# Reading a minibinder's interface with a Deinococcus DUF2268 protein

The target is a DUF2268 domain-containing protein from Deinococcus, possibly just one domain of it.

Target sequence: MVEKALARFATELDLDGVDVVLMSSTFTLPETGVHGYAPNAHQVDLSVTPGSPAFQRLWLTEVPATLAHELHHVRRWRGPGYGKTLLEALVSEGLAQHFEAGYRGESPIYAQPTMDLAALWERAQPQLSAPHDHAAWFFGSPAQDFPRWGGYALGYELVRRFFAAQGGDAVSHANTPASAFEGAWWVSCLT

Starting minibinder, 63 residues: MTELELAFEVAGPANAGELTRVLEQSTRVIRFQRSPDIVVVATPRRENGELVPEIRIKYRKRR

In silico complex, binder last:
């Protein structure tokens, strides 16, 4: 399963020389029992919780889908990089989620907004070119009034709007600089 | 699902029994050429008396 998924996604993304490290961990999403991380241009760390009921039910989909997401990050590391600014993180996660959604046939759970995205964008806009509290933006912080997965949902929508205006997909735009996406929020607005 | 069952899914059905047997009986890193482009590297480890292998799947295009 993972071997075939790796070969498929590496071919689609034109990757060579990449490793997937499969490990057990308790630090996975409760909803899936899976967690992915791409630390650099050459490696994906794929963590699973084998004892999790969610993992036991969902792993046939969640493992290859998470791999797709992280391999897109590997592709970006070889071009503009994952990035350091809020905009760069939003675009990197948005592109990875769209590539993952192409595999799943639907948006991943963290891409589905549970918050007012327009309000969250207004909060993001003055700090797009700055370093940011990544954990708060992407994993949430009740103390700072950050919703869980807000940055994932925001990045997914920003990239969706970019594709609607410019065409292409997460593969054809794997190397497109994050700055190209900044204006996309307003381009597909119906108001 | 155990770590060995997951290693089975990673290594593929044809080699599941071989992978399990080798990892339970070996202290050495084991390499499996799975296809021209895929090498699986299994490192045997035991934590709390249970086999917990580290699995690295390496993708390298031929030529």
């Amino acid at each position: 399963m993972v071997e075939k998924a790796l070969a498929r996604f590496a071919t689609e993304l034109d990757l060579d020389g990449v490793d997937v490290v499969l490990m057990s961990s308790t630090f996975t999403l409760p909803e899936t029992g899976v967690h992915g991380y791409a630390p650099n241009a050459h490696q994906v760390d794929l963590s699973v919780t084998p004892g999790s009921p969610a993992f036991q039910r969902l792993w046939l989909t969640e493992v290859p889908a998470t791999l797709a997401h992280e391999l897109h990050h590997v592709r970006r590391w070889r071009g503009p990089g994952y990035g350091k600014t809020l905009l760069e993180a939003l675009v990197s996660e948005g592109l990875a989620q769209h590539f993952e959604a192409g595999y799943r046939g639907e948006s991943p759970i963290y891409a589905q907004p549970t918050m007012d995205l327009a309000a969250l964008w207004e909060r993001a806009q003055p700090q797009l070119s700055a370093p940011h509290d990544h954990a708060a933006w992407f994993f949430g912080s009740p103390a700072q009034d950050f919703p869980r997965w807000g940055g994932y949902a925001l990045g997914y929508e920003l990239v969706r709007r970019f594709f609607a205006a410019q065409g292409g997909d997460a593969v054809s735009h794997a190397n497109t600089p994050a700055s190209a996406f900044e204006g996309a929020w307003w381009v597909s607005c119906l108001t | 699902m155990t770590e060995l069952e997951l290693a089975f899914e990673v290594a593929g059905p044809a080699n599941a029994g071989e992978l399990t047997r080798v990892l339970e009986q070996s202290t050495r890193v084991i390499r499996f050429q799975r296809s021209p482009d895929i090498v699986v590297v299994a490192t045997p480890r035991r934590e709390n008396g249970e086999l917990v292998p580290e699995i690295r799947i390496k993708y390298r295009k031929r030529r």

All structures and binding outcomes here are computed from models of the complex, not measured.

The binder lays its third strand along a target strand, with I55, I57 and Y59 making backbone hydrogen bonds to the target's G17–L22 stretch. Binder I57 and Y59 also lean against the target helix around L6. Binder R56, K58 and R60 form salt bridges with target D19, and binder K61 with target D14. The binder's first helix rests against target P50, F55 and W59.

This design is our first reference, the running best against which each trial is compared.

## Trial 1: R34N and E54P

With R34N and E54P, the binder is predicted to bind much less tightly. In the reference, R34 forms a salt bridge with target E3 and E54 touches target V21; the variant cannot be placed reliably. Proline lacks an amide hydrogen and may distort the pairing strand, though the lost charge could also matter.

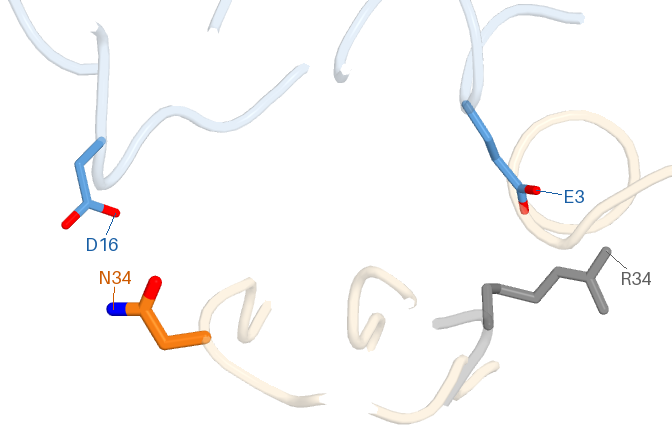
R34N overlaid on the reference pose near target E3 and D16, with the old side chain gray, the new one orange and target residues blue. In every panel, a dashed line is a polar contact in that particular model; the discussion ignores those that don't recur across predictions.

## Trial 2: L6V and Y59H

With L6V and Y59H applied, predicted binding is sharply reduced, and no dependable pose emerges. Binder L6 normally meets target F55, while Y59 covers target L6, A7 and A10. Both replacements are smaller and histidine is more polar, so either could weaken a hydrophobic anchor.

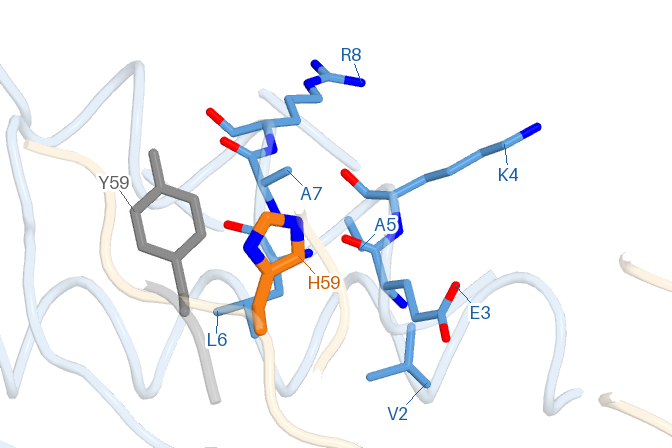
Y59H overlaid on the reference pose, beside target residues V2 through R8.

## Trial 3: I57L and R60L

Bearing I57L and R60L, the binder is expected to bind with about unchanged strength. L57 keeps the backbone bond to target V20 and also reaches target V2. L60 gives up the salt bridge to target D19, which seems dispensable unless the edits offset each other. Neither is kept.

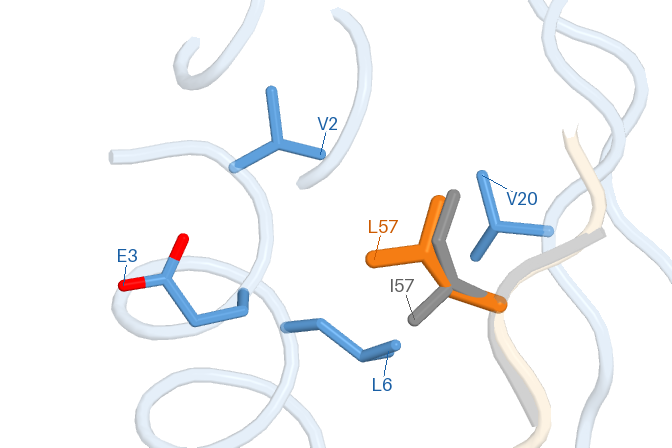
I57L among target V2, E3, L6 and V20.

## Trial 4: E3M

Predicted affinity after E3M stands above that of the reference. The binder's glutamate touches only target P50, whereas methionine also reaches target L22, M23, S24 and V48. A flexible, nonpolar side chain probably suits this largely hydrophobic patch better than a carboxylate does. E3M is carried forward.

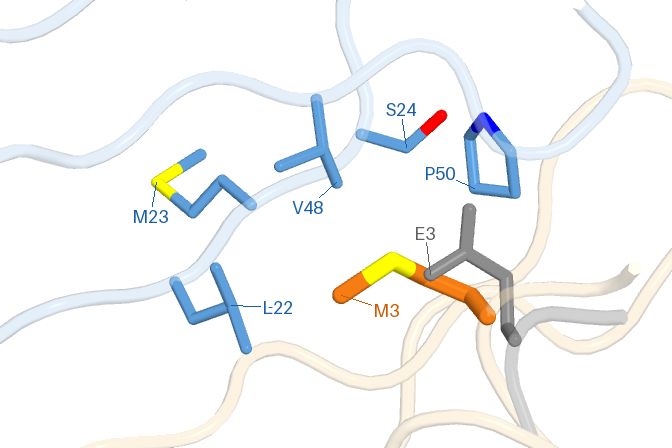
E3M with target L22, M23, S24, V48 and P50.

## Trial 5: V10I and I55V

With V10I and I55V, the modelled binder appears to bind far less tightly. In the reference, V10 touches target V2, and I55 both pairs with and rests against target L22. The variant has no trustworthy placement, and these contacts do not explain why such conservative edits cost so much.

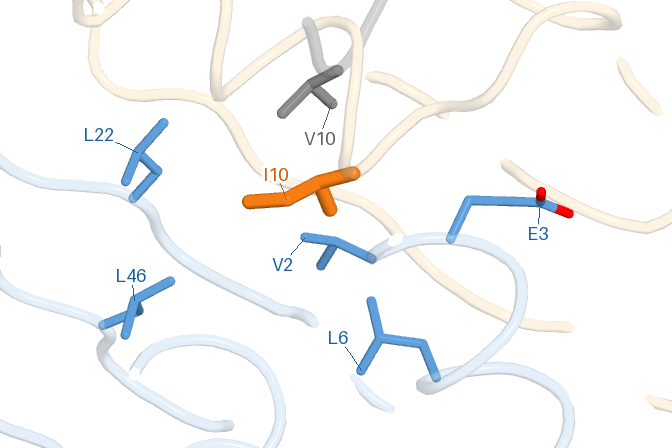
V10I near target V2, E3, L6, L22 and L46.

## Trial 6: V10K

With V10K applied, computed binding is greatly reduced. Valine offers a small nonpolar contact to target V2, and with lysine the pose becomes uncertain. My reading is that a long, charged side chain fits poorly against this hydrophobic spot.

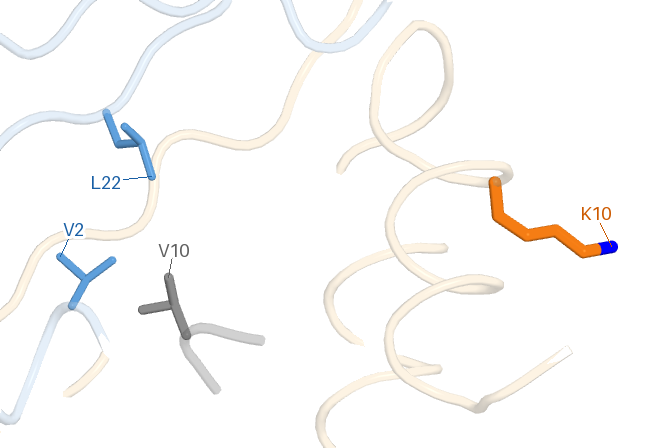
V10K overlaid on the reference pose, with target V2 and L22.

## Trial 7: K61Y

Bearing K61Y, the binder is predicted to bind much less strongly. The salt bridge to target D14 disappears and the pose moves. Y61 takes Y59's former place against target L6, A7 and A10, while binder I57 now pairs with target L22. The strand appears to slip by two residues, perhaps because a second aromatic competes for one site, and binder L6 loses target L22 and W59.

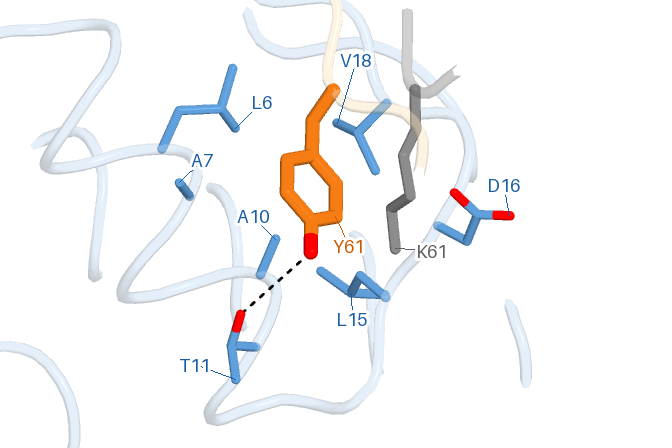
K61Y with the old binder overlaid on the new pose, near target L6, A7, A10, T11 and D16.

## Trial 8: R34L and E54I

After R34L and E54I, predicted affinity rises above the reference's. L34 still touches target E3, without the salt bridge, and I54 keeps target M23 while letting go of V21. The contacts offer no obvious gain, though isoleucine's preference for strands may steady the pairing edge. Both edits are carried forward, their contributions unresolved.

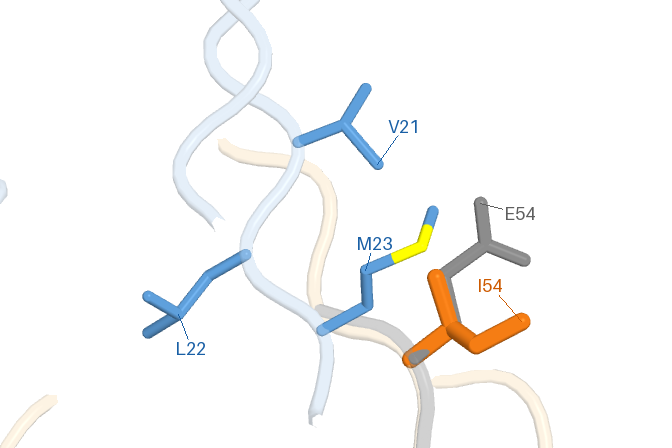
E54I beside target V21, L22 and M23.

## Trial 9: R56D

With R56D, the binder appears in the model to bind about as tightly. Arginine's salt bridge to target D19 and hydrogen bond to target Q43 give way to an acid sitting near D19. Binder K58 and R60 may cushion the repulsion. The reference stays.

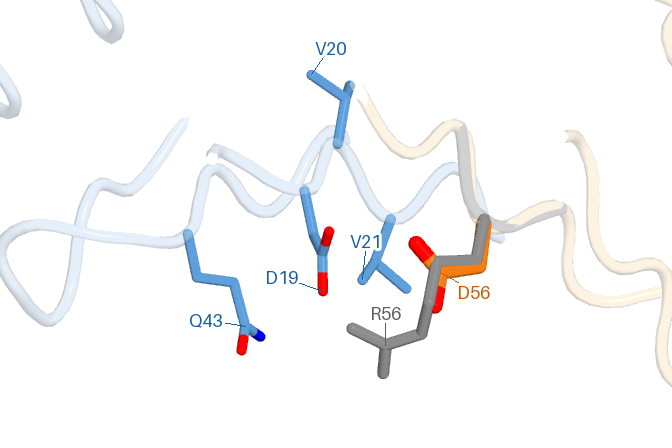
R56D with target D19, V20, V21 and Q43.

## Trial 10: E9K and R56S

With E9K and R56S applied, predicted binding is essentially maintained. Binder position 9 lies against target W59 with either charge, while S56 only grazes target V20 and V21. Again R56 looks dispensable, but neither edit is adopted.

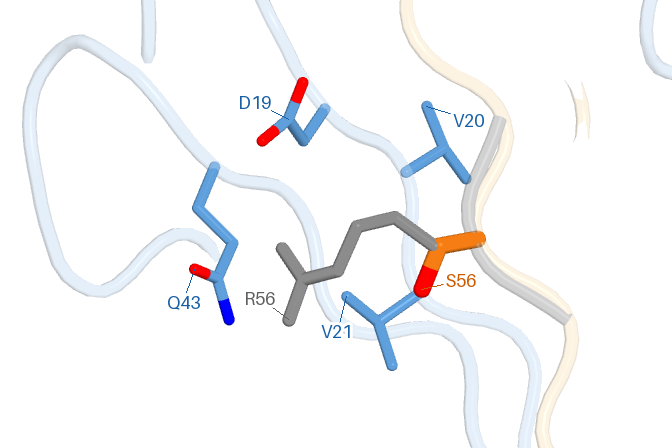
R56S with target D19, V20, V21 and Q43.

## Trial 11: F8R and Y59F

Bearing F8R and Y59F, the binder is expected to bind more strongly. F59 reproduces tyrosine's contacts, and binder position 8 has no consistent target contact before or after, so the interface does not explain the gain. Both edits enter the reference.

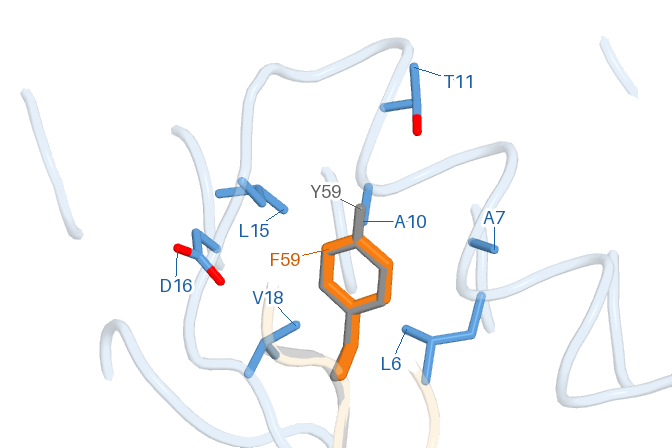
Y59F amid target L6, A7, A10, D16 and V18.

## Trial 12: F59Y

Computed affinity after F59Y stands roughly level with the reference's. Both rings make the same contacts, so the hydroxyl seems immaterial. That points to F8R as the source of the previous gain, possibly through an effect on the binder's own helix or surface. F59 stays.

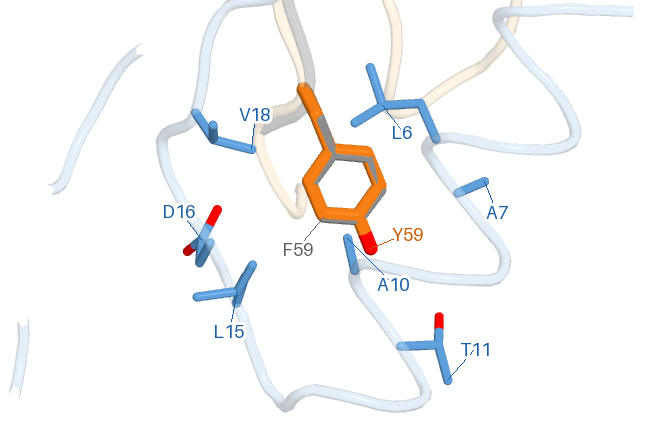
F59Y amid target L6, A7, A10, D16 and V18.

## Trial 13: V10I

With V10I alone, the binder is predicted to bind about as tightly. Valine now only brushes target V2, E3 and L22, while isoleucine settles against V2. There seems to be room for a slightly larger nonpolar group, without benefit, and valine is retained.

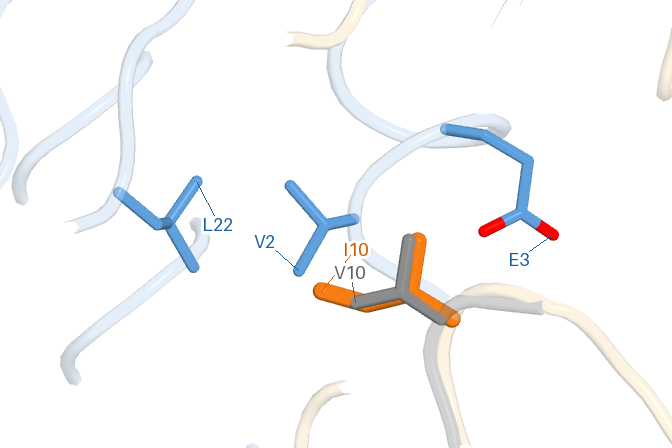
V10I beside target V2, E3 and L22.

## Trial 14: I55V

With I55V applied, modelled binding holds about steady. Valine loses the side-chain contact with target L22 but keeps the backbone bond; binder L6 trades target F55 and W59 for V48. Each edit from trial 5 is thus tolerated alone here, so that loss may reflect their combination or the earlier background. I55 stays.

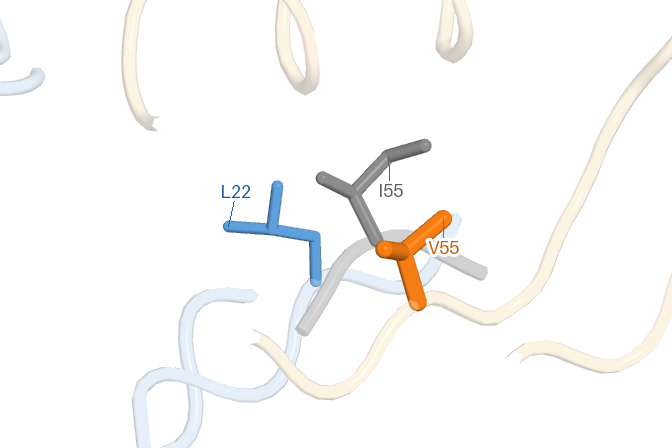
I55V next to target L22.

## Trial 15: E47V and I57R

Bearing E47V and I57R, the binder is predicted to bind far less strongly. In a displaced pose, V47 meets target S24, but R57 loses isoleucine's contacts with target V2 and L6 and its backbone bond to V20. A charge at that hydrophobic site is the likelier cause, although the edits are not separated.

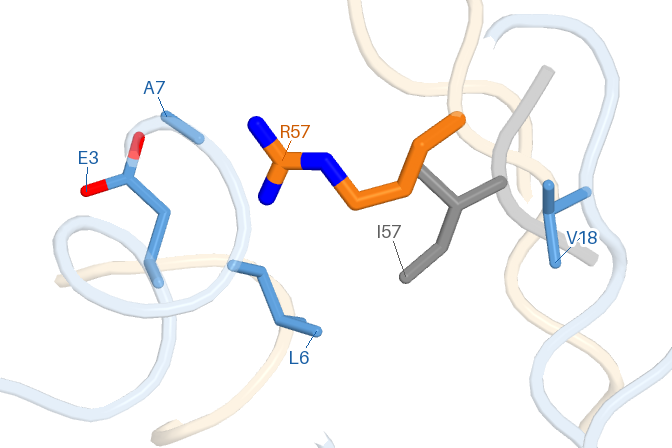
I57R with the old binder overlaid on the new pose, near target E3, L6, A7 and V18.

## Trial 16: F59Y and K61R

Predicted affinity after F59Y and K61R is about level with the reference's. The ring keeps its contacts, and R61 preserves lysine's salt bridge to target D14 and backbone bond to target D16, suggesting that either base serves. The reference is unchanged.

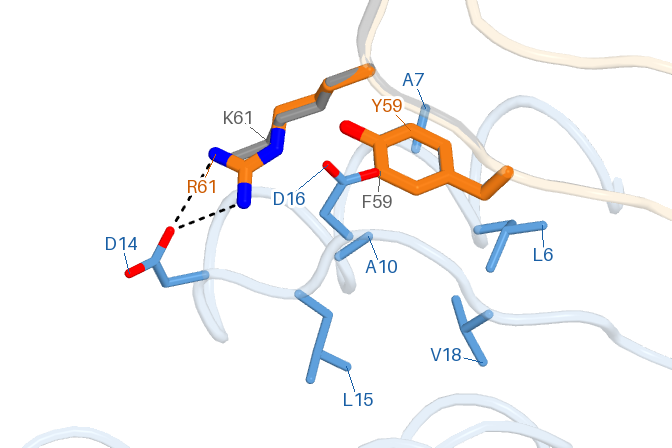
F59Y and K61R with target L6, A7, A10, D14 and D16.

## The best design and what the target wants

The best design is that of trial 11, carrying E3M, F8R, R34L, E54I and Y59F, and its predicted binding is far stronger than the start's.

Final sequence: MTMLELAREVAGPANAGELTRVLEQSTRVIRFQLSPDIVVVATPRRENGELVPIIRIKFRKRR

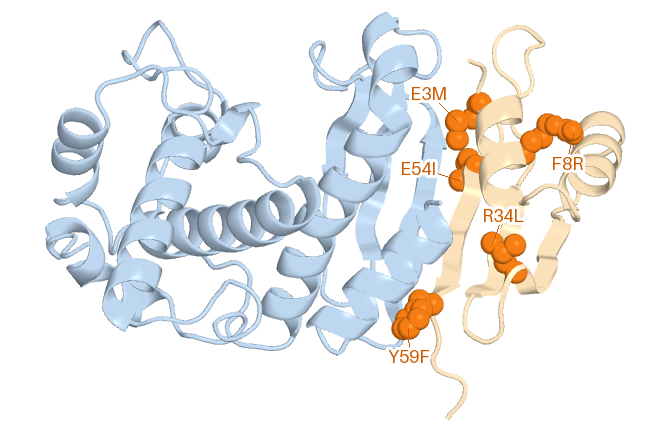
The final complex, with the target pale blue, the binder pale orange and side chains that differ from the start as orange spheres.

The predictions favor a binder strand paired with the target's G17–L22 edge through binder positions 55, 57 and 59. They accept isoleucine or valine at 55, isoleucine or leucine at 57, and phenylalanine or tyrosine at 59, followed by lysine or arginine at 61 facing target D14.

On the binder's helix, they favor methionine at 3, reaching target L22, M23 and P50, and a compact nonpolar residue at 10, with L6 lying against target F55 and W59. Binder L34 and I54 are favored as a pair, and R8 apparently helps without steady contact. Binder positions 9, 56 and 60 look permissive, despite the salt bridges that the last two make.

The predictions argue against lysine at binder position 10 and tyrosine at 61. Proline at 54, arginine at 57, and valine at 6 together with histidine at 59 are also suspect, though that evidence comes only from paired edits. Even mild edits, such as V10I with I55V, need checking in combination.